User: A phenylalanine on a strand, with a tyrosine and a methionine nearby, marks this site on a DUF3630 family protein from Leptospira gomenensis.

Target: MQKYSWYRNEKGIYLCLSEYDSYDSFDEALDLIYKLLNCSFTEPIDAGYMKISDFNYEEEKLTLVFHEDLGCSIFGSFTQEETLKKIASLLPELKET

Starting antibody Fv: VH: QVQLVQSGAEVKKPGASVKVSCKVSGYSLSDRNMHWVRQAPGKGLEWMGGFLAQFNVPIYAQKFQGRVTMTEDTSTDTAYMELSSLRSEDTAVYYCATSKFFIELLANFYPWGQGTLVTVSS VL: QSVVTQPPSVSAAPGQKVTISCSGSSSNIGKTDVSWYQQLPGTAPKLLIYDNNKRPSGIPDRFSGSKSGTSATLGITGLQTGDEADYYCGTRESGSIRIVFGGGTKLTVL

Modelled complex:
Amino acid sequence: MQKYSWYRNEKGIYLCLSEYDSYDSFDEALDLIYKLLNCSFTEPIDAGYMKISDFNYEEEKLTLVFHEDLGCSIFGSFTQEETLKKIASLLPELKET
Amino acid sequence: QVQLVQSGAEVKKPGASVKVSCKVSGYSLSDRNMHWVRQAPGKGLEWMGGFLAQFNVPIYAQKFQGRVTMTEDTSTDTAYMELSSLRSEDTAVYYCATSKFFIELLANFYPWGQGTLVTVSS
Amino acid sequence: QSVVTQPPSVSAAPGQKVTISCSGSSSNIGKTDVSWYQQLPGTAPKLLIYDNNKRPSGIPDRFSGSKSGTSATLGITGLQTGDEADYYCGTRESGSIRIVFGGGTKLTVL
Repeated sequence: MQKYSWYRNEKGIYLCLSEYDSYDSFDEALDLIYKLLNCSFTEPIDAGYMKISDFNYEEEKLTLVFHEDLGCSIFGSFTQEETLKKIASLLPELKET
Repeated sequence: QVQLVQSGAEVKKPGASVKVSCKVSGYSLSDRNMHWVRQAPGKGLEWMGGFLAQFNVPIYAQKFQGRVTMTEDTSTDTAYMELSSLRSEDTAVYYCATSKFFIELLANFYPWGQGTLVTVSS
Repeated sequence: QSVVTQPPSVSAAPGQKVTISCSGSSSNIGKTDVSWYQQLPGTAPKLLIYDNNKRPSGIPDRFSGSKSGTSATLGITGLQTGDEADYYCGTRESGSIRIVFGGGTKLTVL
């Protein structure tokens, strides 16, 4: 079981963080990405059924989002796919259950 | 170069609904957030809500929750704001305005539409 | 009543300087950036200042902005009769996309 999965729509690419699938897990996902990438986040915006925060990684701006259908995900444009793949390669290994 | 053109003035009776359109040119509707701001005669600017184009999500000011719907049609580059259960207090000029995606830029409204007068009279 | 306040009016003679204040709180101006808008009679608002102190292209440098603590200030020097307008500050409530405008200030050039 992977710790992440991919979702794409007409707006861009989501790197979905499989273990962070609730509204309450957003702060944990933010902390994971902070520790993993050594990046800073904007103050999160709470939109009721969504939460978002932007961060910079290697001079590219990306967004950590919670959406009730996707869980916590890192969102980027189609031109940022290489950067998102790099981030995915840094995620901790999955444990089998 | 970037331009927002709104639909024409409307006169409505109390209890009706109004749907104001905002057609954009010079950029794709999906590249910016769209906000709706109204101004009652002789009064200041009032933010009604915004549409987060990156996620296709409307966020409404609490005062209008339940009465307003903000939608976008990317095939025609047109945003819509619909306000239902109109009252005389809803008489105002309704503006569309854009902001860039990222959080630190959300409050920087440029450009604005020309405004749409909605008059609610009994 | 807006939670971000402005004086209802200011006036000055042509050629003079005027300032317009915008007072908020730690949950808005204290944490987020301020924008300013000029609304000439019968027209839509126009962005005048963004990110506290930056001017869009085409805005002359006699318009300036600043922010300190929970307050912001729009400065206008070399006043012209064409500057007679309503001026609004705008800011974001921290933690949301909610935008708050000040109540507006009518500038009269005598």

How do they meet?

Reply: All structures and outcomes here are computed predictions, not measurements. With each chain numbered sequentially, heavy-chain Phe55 lies against target Tyr14, Met50, Ile52, Val65 and Phe75, while heavy-chain Ile103 covers target Ile45, Ile52, Ser53 and Asp54. Each round edits the baseline, the best design so far.

User: Would heavy-chain E104N with light-chain G95I be a step backward?

Reply: Yes, predicted binding worsens sharply. Heavy-chain Glu104 normally salt-bridges target Lys61, and light-chain Gly95 hydrogen-bonds to target Asp46, backbone to backbone. The variant cannot be placed reliably, so lost charge and crowding are only possible causes.

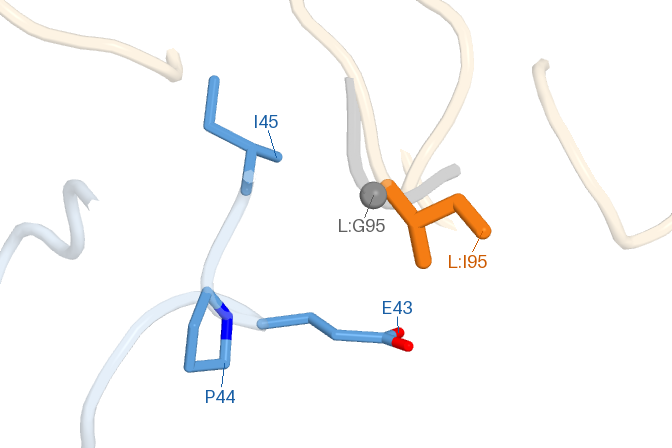
Light-chain G95I near target Glu43, Pro44 and Ile45, with old side chains gray, new ones orange and target residues blue. In every panel, a dashed line is a polar contact in that particular model; only those that persist from model to model count as bonds in the text.

User: Could heavy-chain F55M and V57M tighten the hold?

Reply: No, the modelled hold stays similar, so the baseline stands. Heavy-chain Met55 keeps only target Met50 and Ile52, while Met57, like the valine, meets target Tyr49 and Met50. New contacts elsewhere, with target Lys11 and Phe78, may offset the losses.

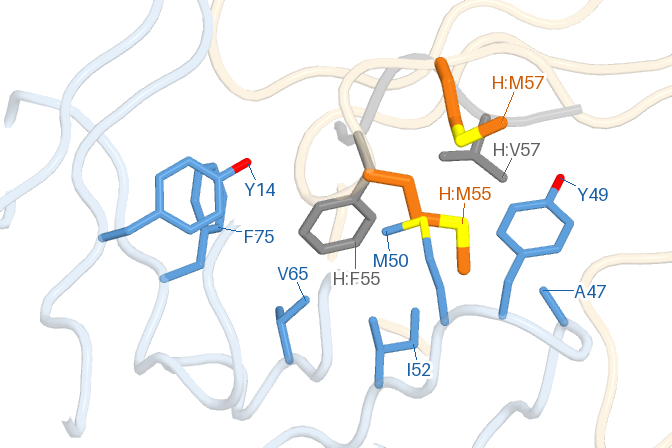
Heavy-chain F55M and V57M near target Tyr49, Met50 and Ile52.

User: Do heavy-chain P58A and I103V with light-chain I97L make the association less stable?

Reply: No, predicted stability is about the same, and none is kept. Heavy-chain Ala58 loses proline's backbone hydrogen bond to target Tyr49, and light-chain Leu97 only grazes target Ile45. Heavy-chain Val103 trades target Ile52 and Ser53 for Thr42 but retains Ile45 and Asp54, which may suffice.

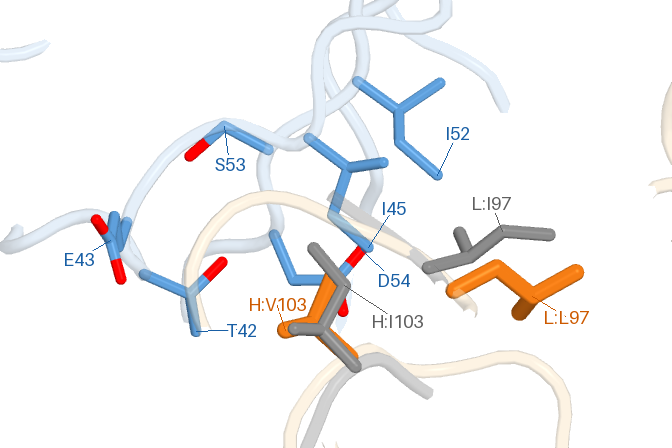
Heavy-chain I103V and light-chain I97L near target Ile45 and Asp54.

User: Do heavy-chain N56R and I103Q improve binding?

Reply: No, a large regression is predicted, with no dependable pose. Heavy-chain Asn56 only brushes target Glu10 and Lys11, whereas Ile103 sits against target isoleucines. Polar glutamine may suit that greasy surface poorly, though either edit could be responsible.

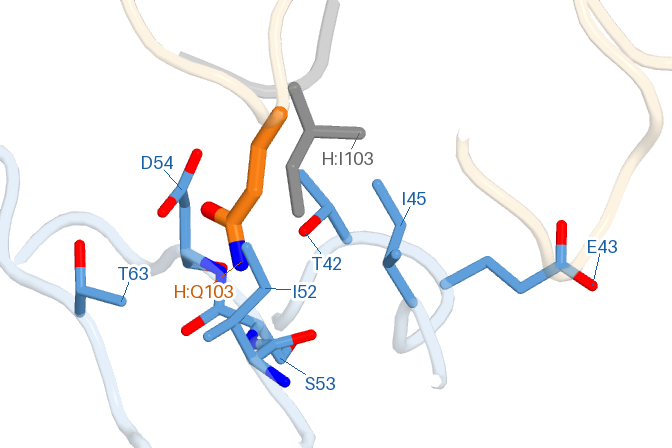
Heavy-chain I103Q, overlaid on the baseline pose, near target Ile45 and Ile52.

User: Would heavy-chain S30W, Q54V and E104R set the binder back?

Reply: Yes, computed binding worsens. The original residues contact target Lys11, Phe75 and Lys61, respectively; the new contacts are uncertain. Arginine might repel the lysine that glutamate attracts.

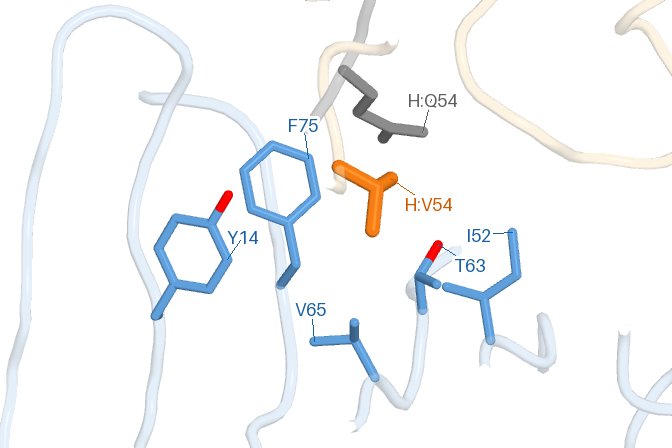
Heavy-chain Q54V near target Tyr14 and Phe75.

User: Could heavy-chain A53S and Q54N give a tighter hold?

Reply: Yes, a far tighter predicted hold, making this the baseline. Serine keeps the backbone hydrogen bond to target Lys11, and asparagine still rests on target Phe75. Heavy-chain Phe101 now reaches target Thr63 and Phe75, perhaps because the shorter asparagine leaves room.

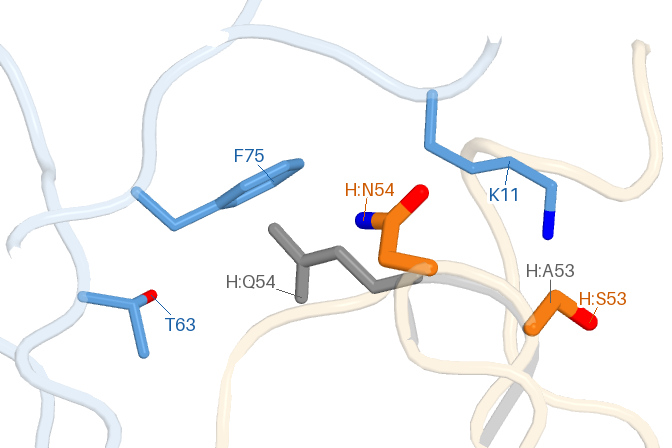
Heavy-chain A53S and Q54N near target Lys11, Thr63 and Phe75.

User: Do heavy-chain N56D and V57Y destabilize the association?

Reply: No, the modelled association becomes more stable, and both carry forward. Aspartate turns a hydrogen bond with target Lys11 into a salt bridge, despite nearby Glu10. Tyrosine keeps valine's packing on target Tyr49 and Met50, adds Ala47, and hydrogen-bonds to the backbones of Ala47 and Tyr49. Either edit could contribute.

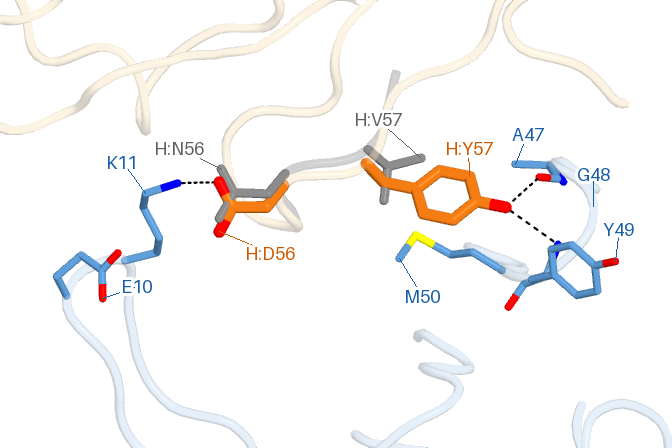
Heavy-chain N56D and V57Y near target Lys11, Ala47 and Tyr49.

User: Is the heavy-chain F55Y, Y57A and I103T variant an improvement?

Reply: No, predicted binding regresses badly, leaving no trustworthy pose. Alanine cannot match tyrosine's reach along the target's Ala47 loop, and the other edits bring hydroxyls to largely nonpolar patches, so all are plausible causes.

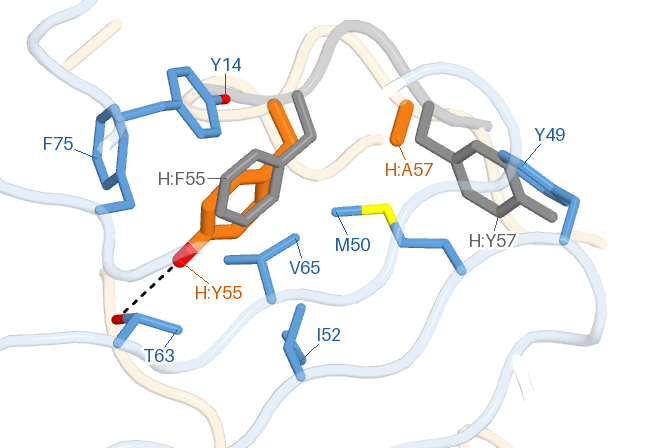
Heavy-chain F55Y and Y57A near target Tyr49, Met50 and Phe75.

User: Would light-chain D33G and I97L be a step backward?

Reply: Yes, binding is expected to worsen. Light-chain position 33 has no lasting target contact either way. Leucine sits more fully against target Ile45, while light-chain Gly95 loses a backbone hydrogen bond to target Glu43. These shifts don't clearly explain the decline.

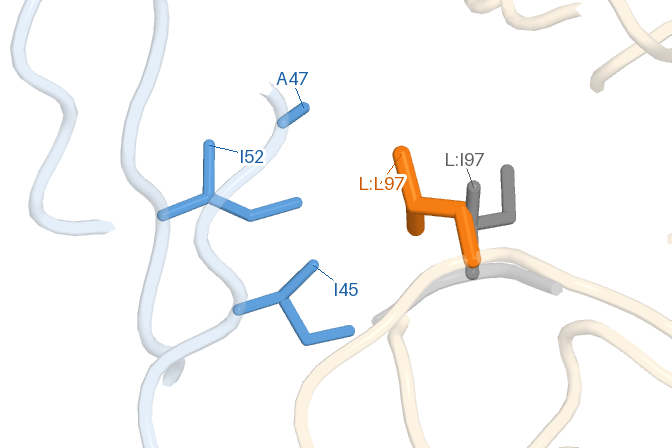
Light-chain I97L near target Ile45, Ala47 and Ile52.

User: Could heavy-chain S53A and F102W strengthen the hold?

Reply: No, the computed hold is similar, and neither is kept. Alanine preserves the backbone bond to target Lys11. Tryptophan adds target Leu62 to phenylalanine's contacts with Asp54 and Lys61. However, heavy-chain Phe101 leaves target Phe75 and heavy-chain Glu104 loses its salt bridge, possibly cancelling any gain.

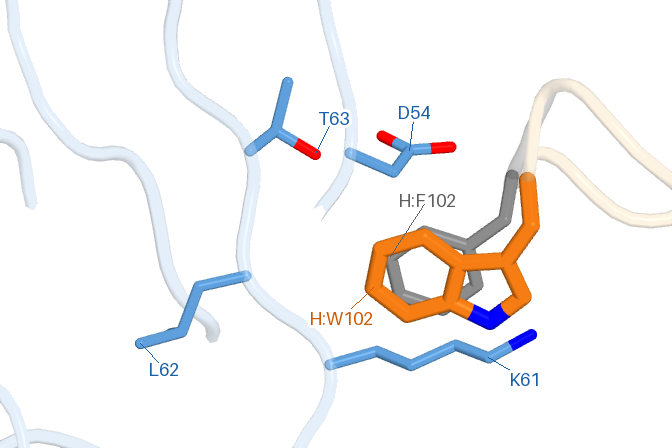
Heavy-chain F102W near target Asp54, Lys61 and Leu62.

User: Do heavy-chain A107Q and Y110D with light-chain K31R make the complex less stable?

Reply: No, it is predicted to be more stable and becomes the baseline. Neither heavy-chain position touches the target consistently, before or after. Arginine keeps lysine's salt bridge to target Glu43, while light-chain Gly95 loses its bond to that residue. The contacts leave this gain unexplained.

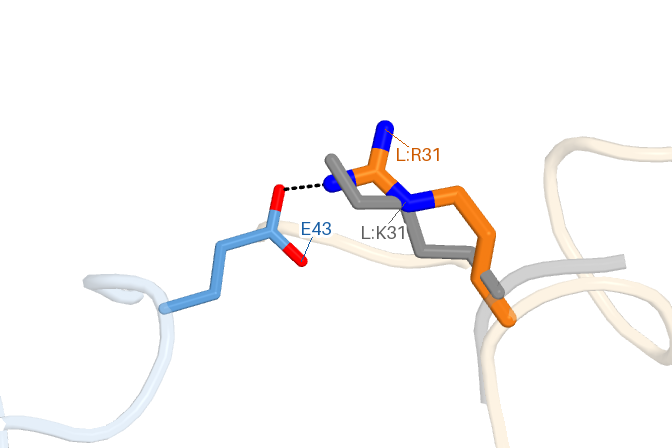
Light-chain K31R near target Glu43.

User: Do heavy-chain L29V and S99E with light-chain I97L represent an improvement?

Reply: No, a steep predicted regression, with the binder's placement uncertain. Neither original heavy-chain residue steadily contacts the target, and light-chain Ile97 merely skims target Ile45. Disturbed loop shape is one guess.

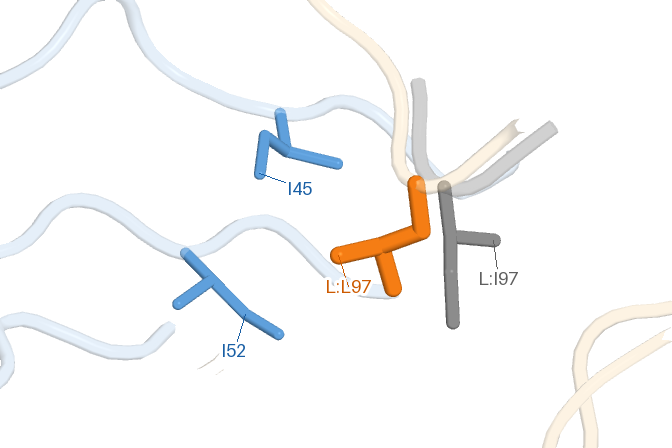
Light-chain I97L near target Ile45 and Ile52.

User: Would heavy-chain F55Y, F101I and I103H be a setback?

Reply: Yes, modelled binding is far worse. Tyrosine loses target Tyr14, and isoleucine gives up target Thr63 and Phe75. Histidine keeps the backbone bond to target Asp54 but none of the packing. Together, these losses suggest that side-chain fit matters here.

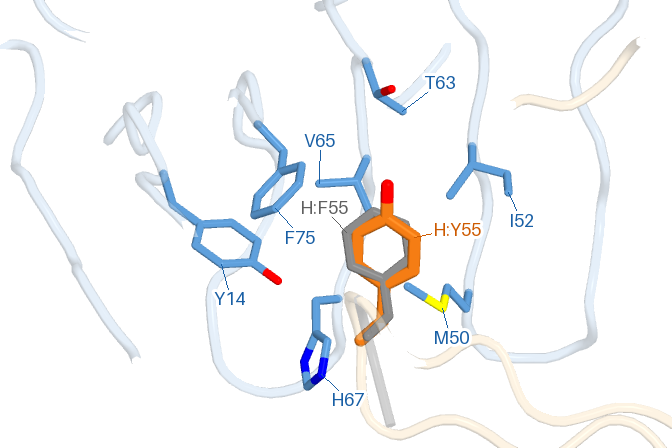
Heavy-chain F55Y near target Tyr14, Val65 and Phe75.

User: Could heavy-chain F55L with light-chain I97M tighten the grip?

Reply: No, the predicted grip loosens. Leucine retains target Tyr14, Met50 and Phe75 but misses Ile52 and Val65; light-chain Met97, like isoleucine, hardly reaches target Ile45. Losing target Ile52 may matter, since the tolerated heavy-chain Met55 keeps it.

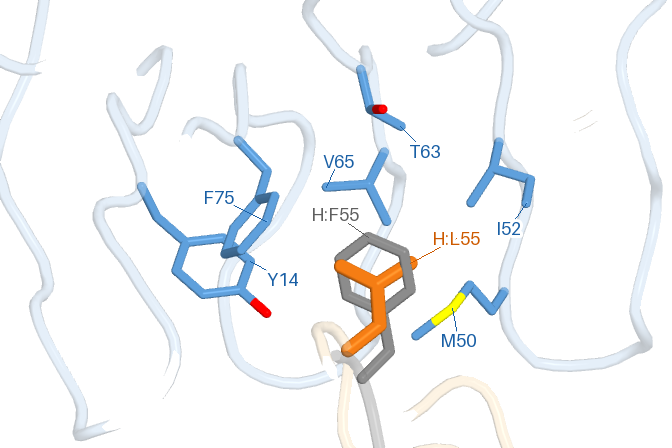
Heavy-chain F55L near target Met50, Ile52 and Val65.

User: Do heavy-chain D56R and I103V with light-chain G95N make the association less stable?

Reply: Yes, much less stable in the prediction. Arginine salt-bridges target Glu10 instead of Lys11, and valine swaps target Ser53 for Thr42. Asparagine keeps the backbone bond to target Asp46 and adds contact with Glu43. Valine's earlier tolerance points tentatively to the other edits.

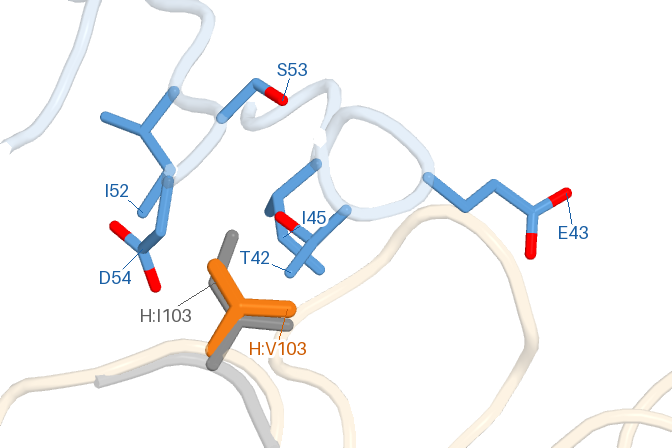
Heavy-chain I103V near target Thr42, Ile45 and Asp54.

User: Which design comes out best?

Reply: The one carrying heavy-chain A53S, Q54N, N56D, V57Y, A107Q and Y110D with light-chain K31R, predicted to bind far better than the start, with a confidently modelled interface.

Its sequence: VH: QVQLVQSGAEVKKPGASVKVSCKVSGYSLSDRNMHWVRQAPGKGLEWMGGFLSNFDYPIYAQKFQGRVTMTEDTSTDTAYMELSSLRSEDTAVYYCATSKFFIELLQNFDPWGQGTLVTVSS VL: QSVVTQPPSVSAAPGQKVTISCSGSSSNIGRTDVSWYQQLPGTAPKLLIYDNNKRPSGIPDRFSGSKSGTSATLGITGLQTGDEADYYCGTRESGSIRIVFGGGTKLTVL

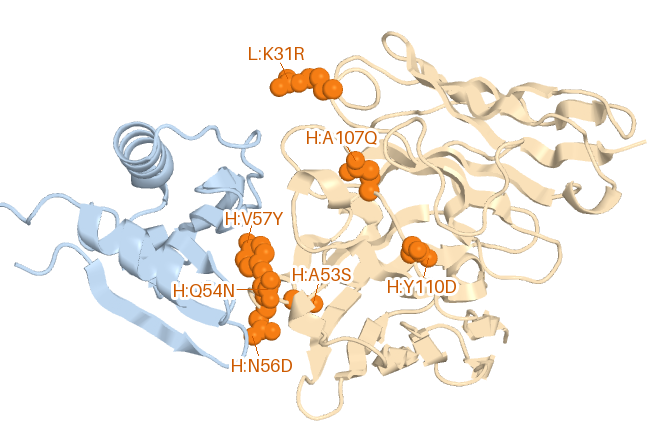
The final complex, target pale blue and binder pale orange, with changed side chains as orange spheres.

User: What does this target want from a binder?

Reply: The predictions favor a hydrophobic heavy-chain core: Phe55 on the target patch around Met50 and Phe75, aliphatic Ile103 on target Ile45 and Ile52, and Phe101 beside a compact Asn54 at target Phe75. Heavy-chain Tyr57 adds packing and hydrogen bonds along the target's Ala47 loop.

Around that core, they favor complementary charges: heavy-chain Asp56 and Glu104 for target Lys11 and Lys61, and light-chain Arg31 for target Glu43.

They disfavor variants with tyrosine or leucine at heavy-chain 55, polar residues at 103, arginine at 56 or 104, or replacements for light-chain Gly95. Because the edits come in groups, each single-position preference remains an inference.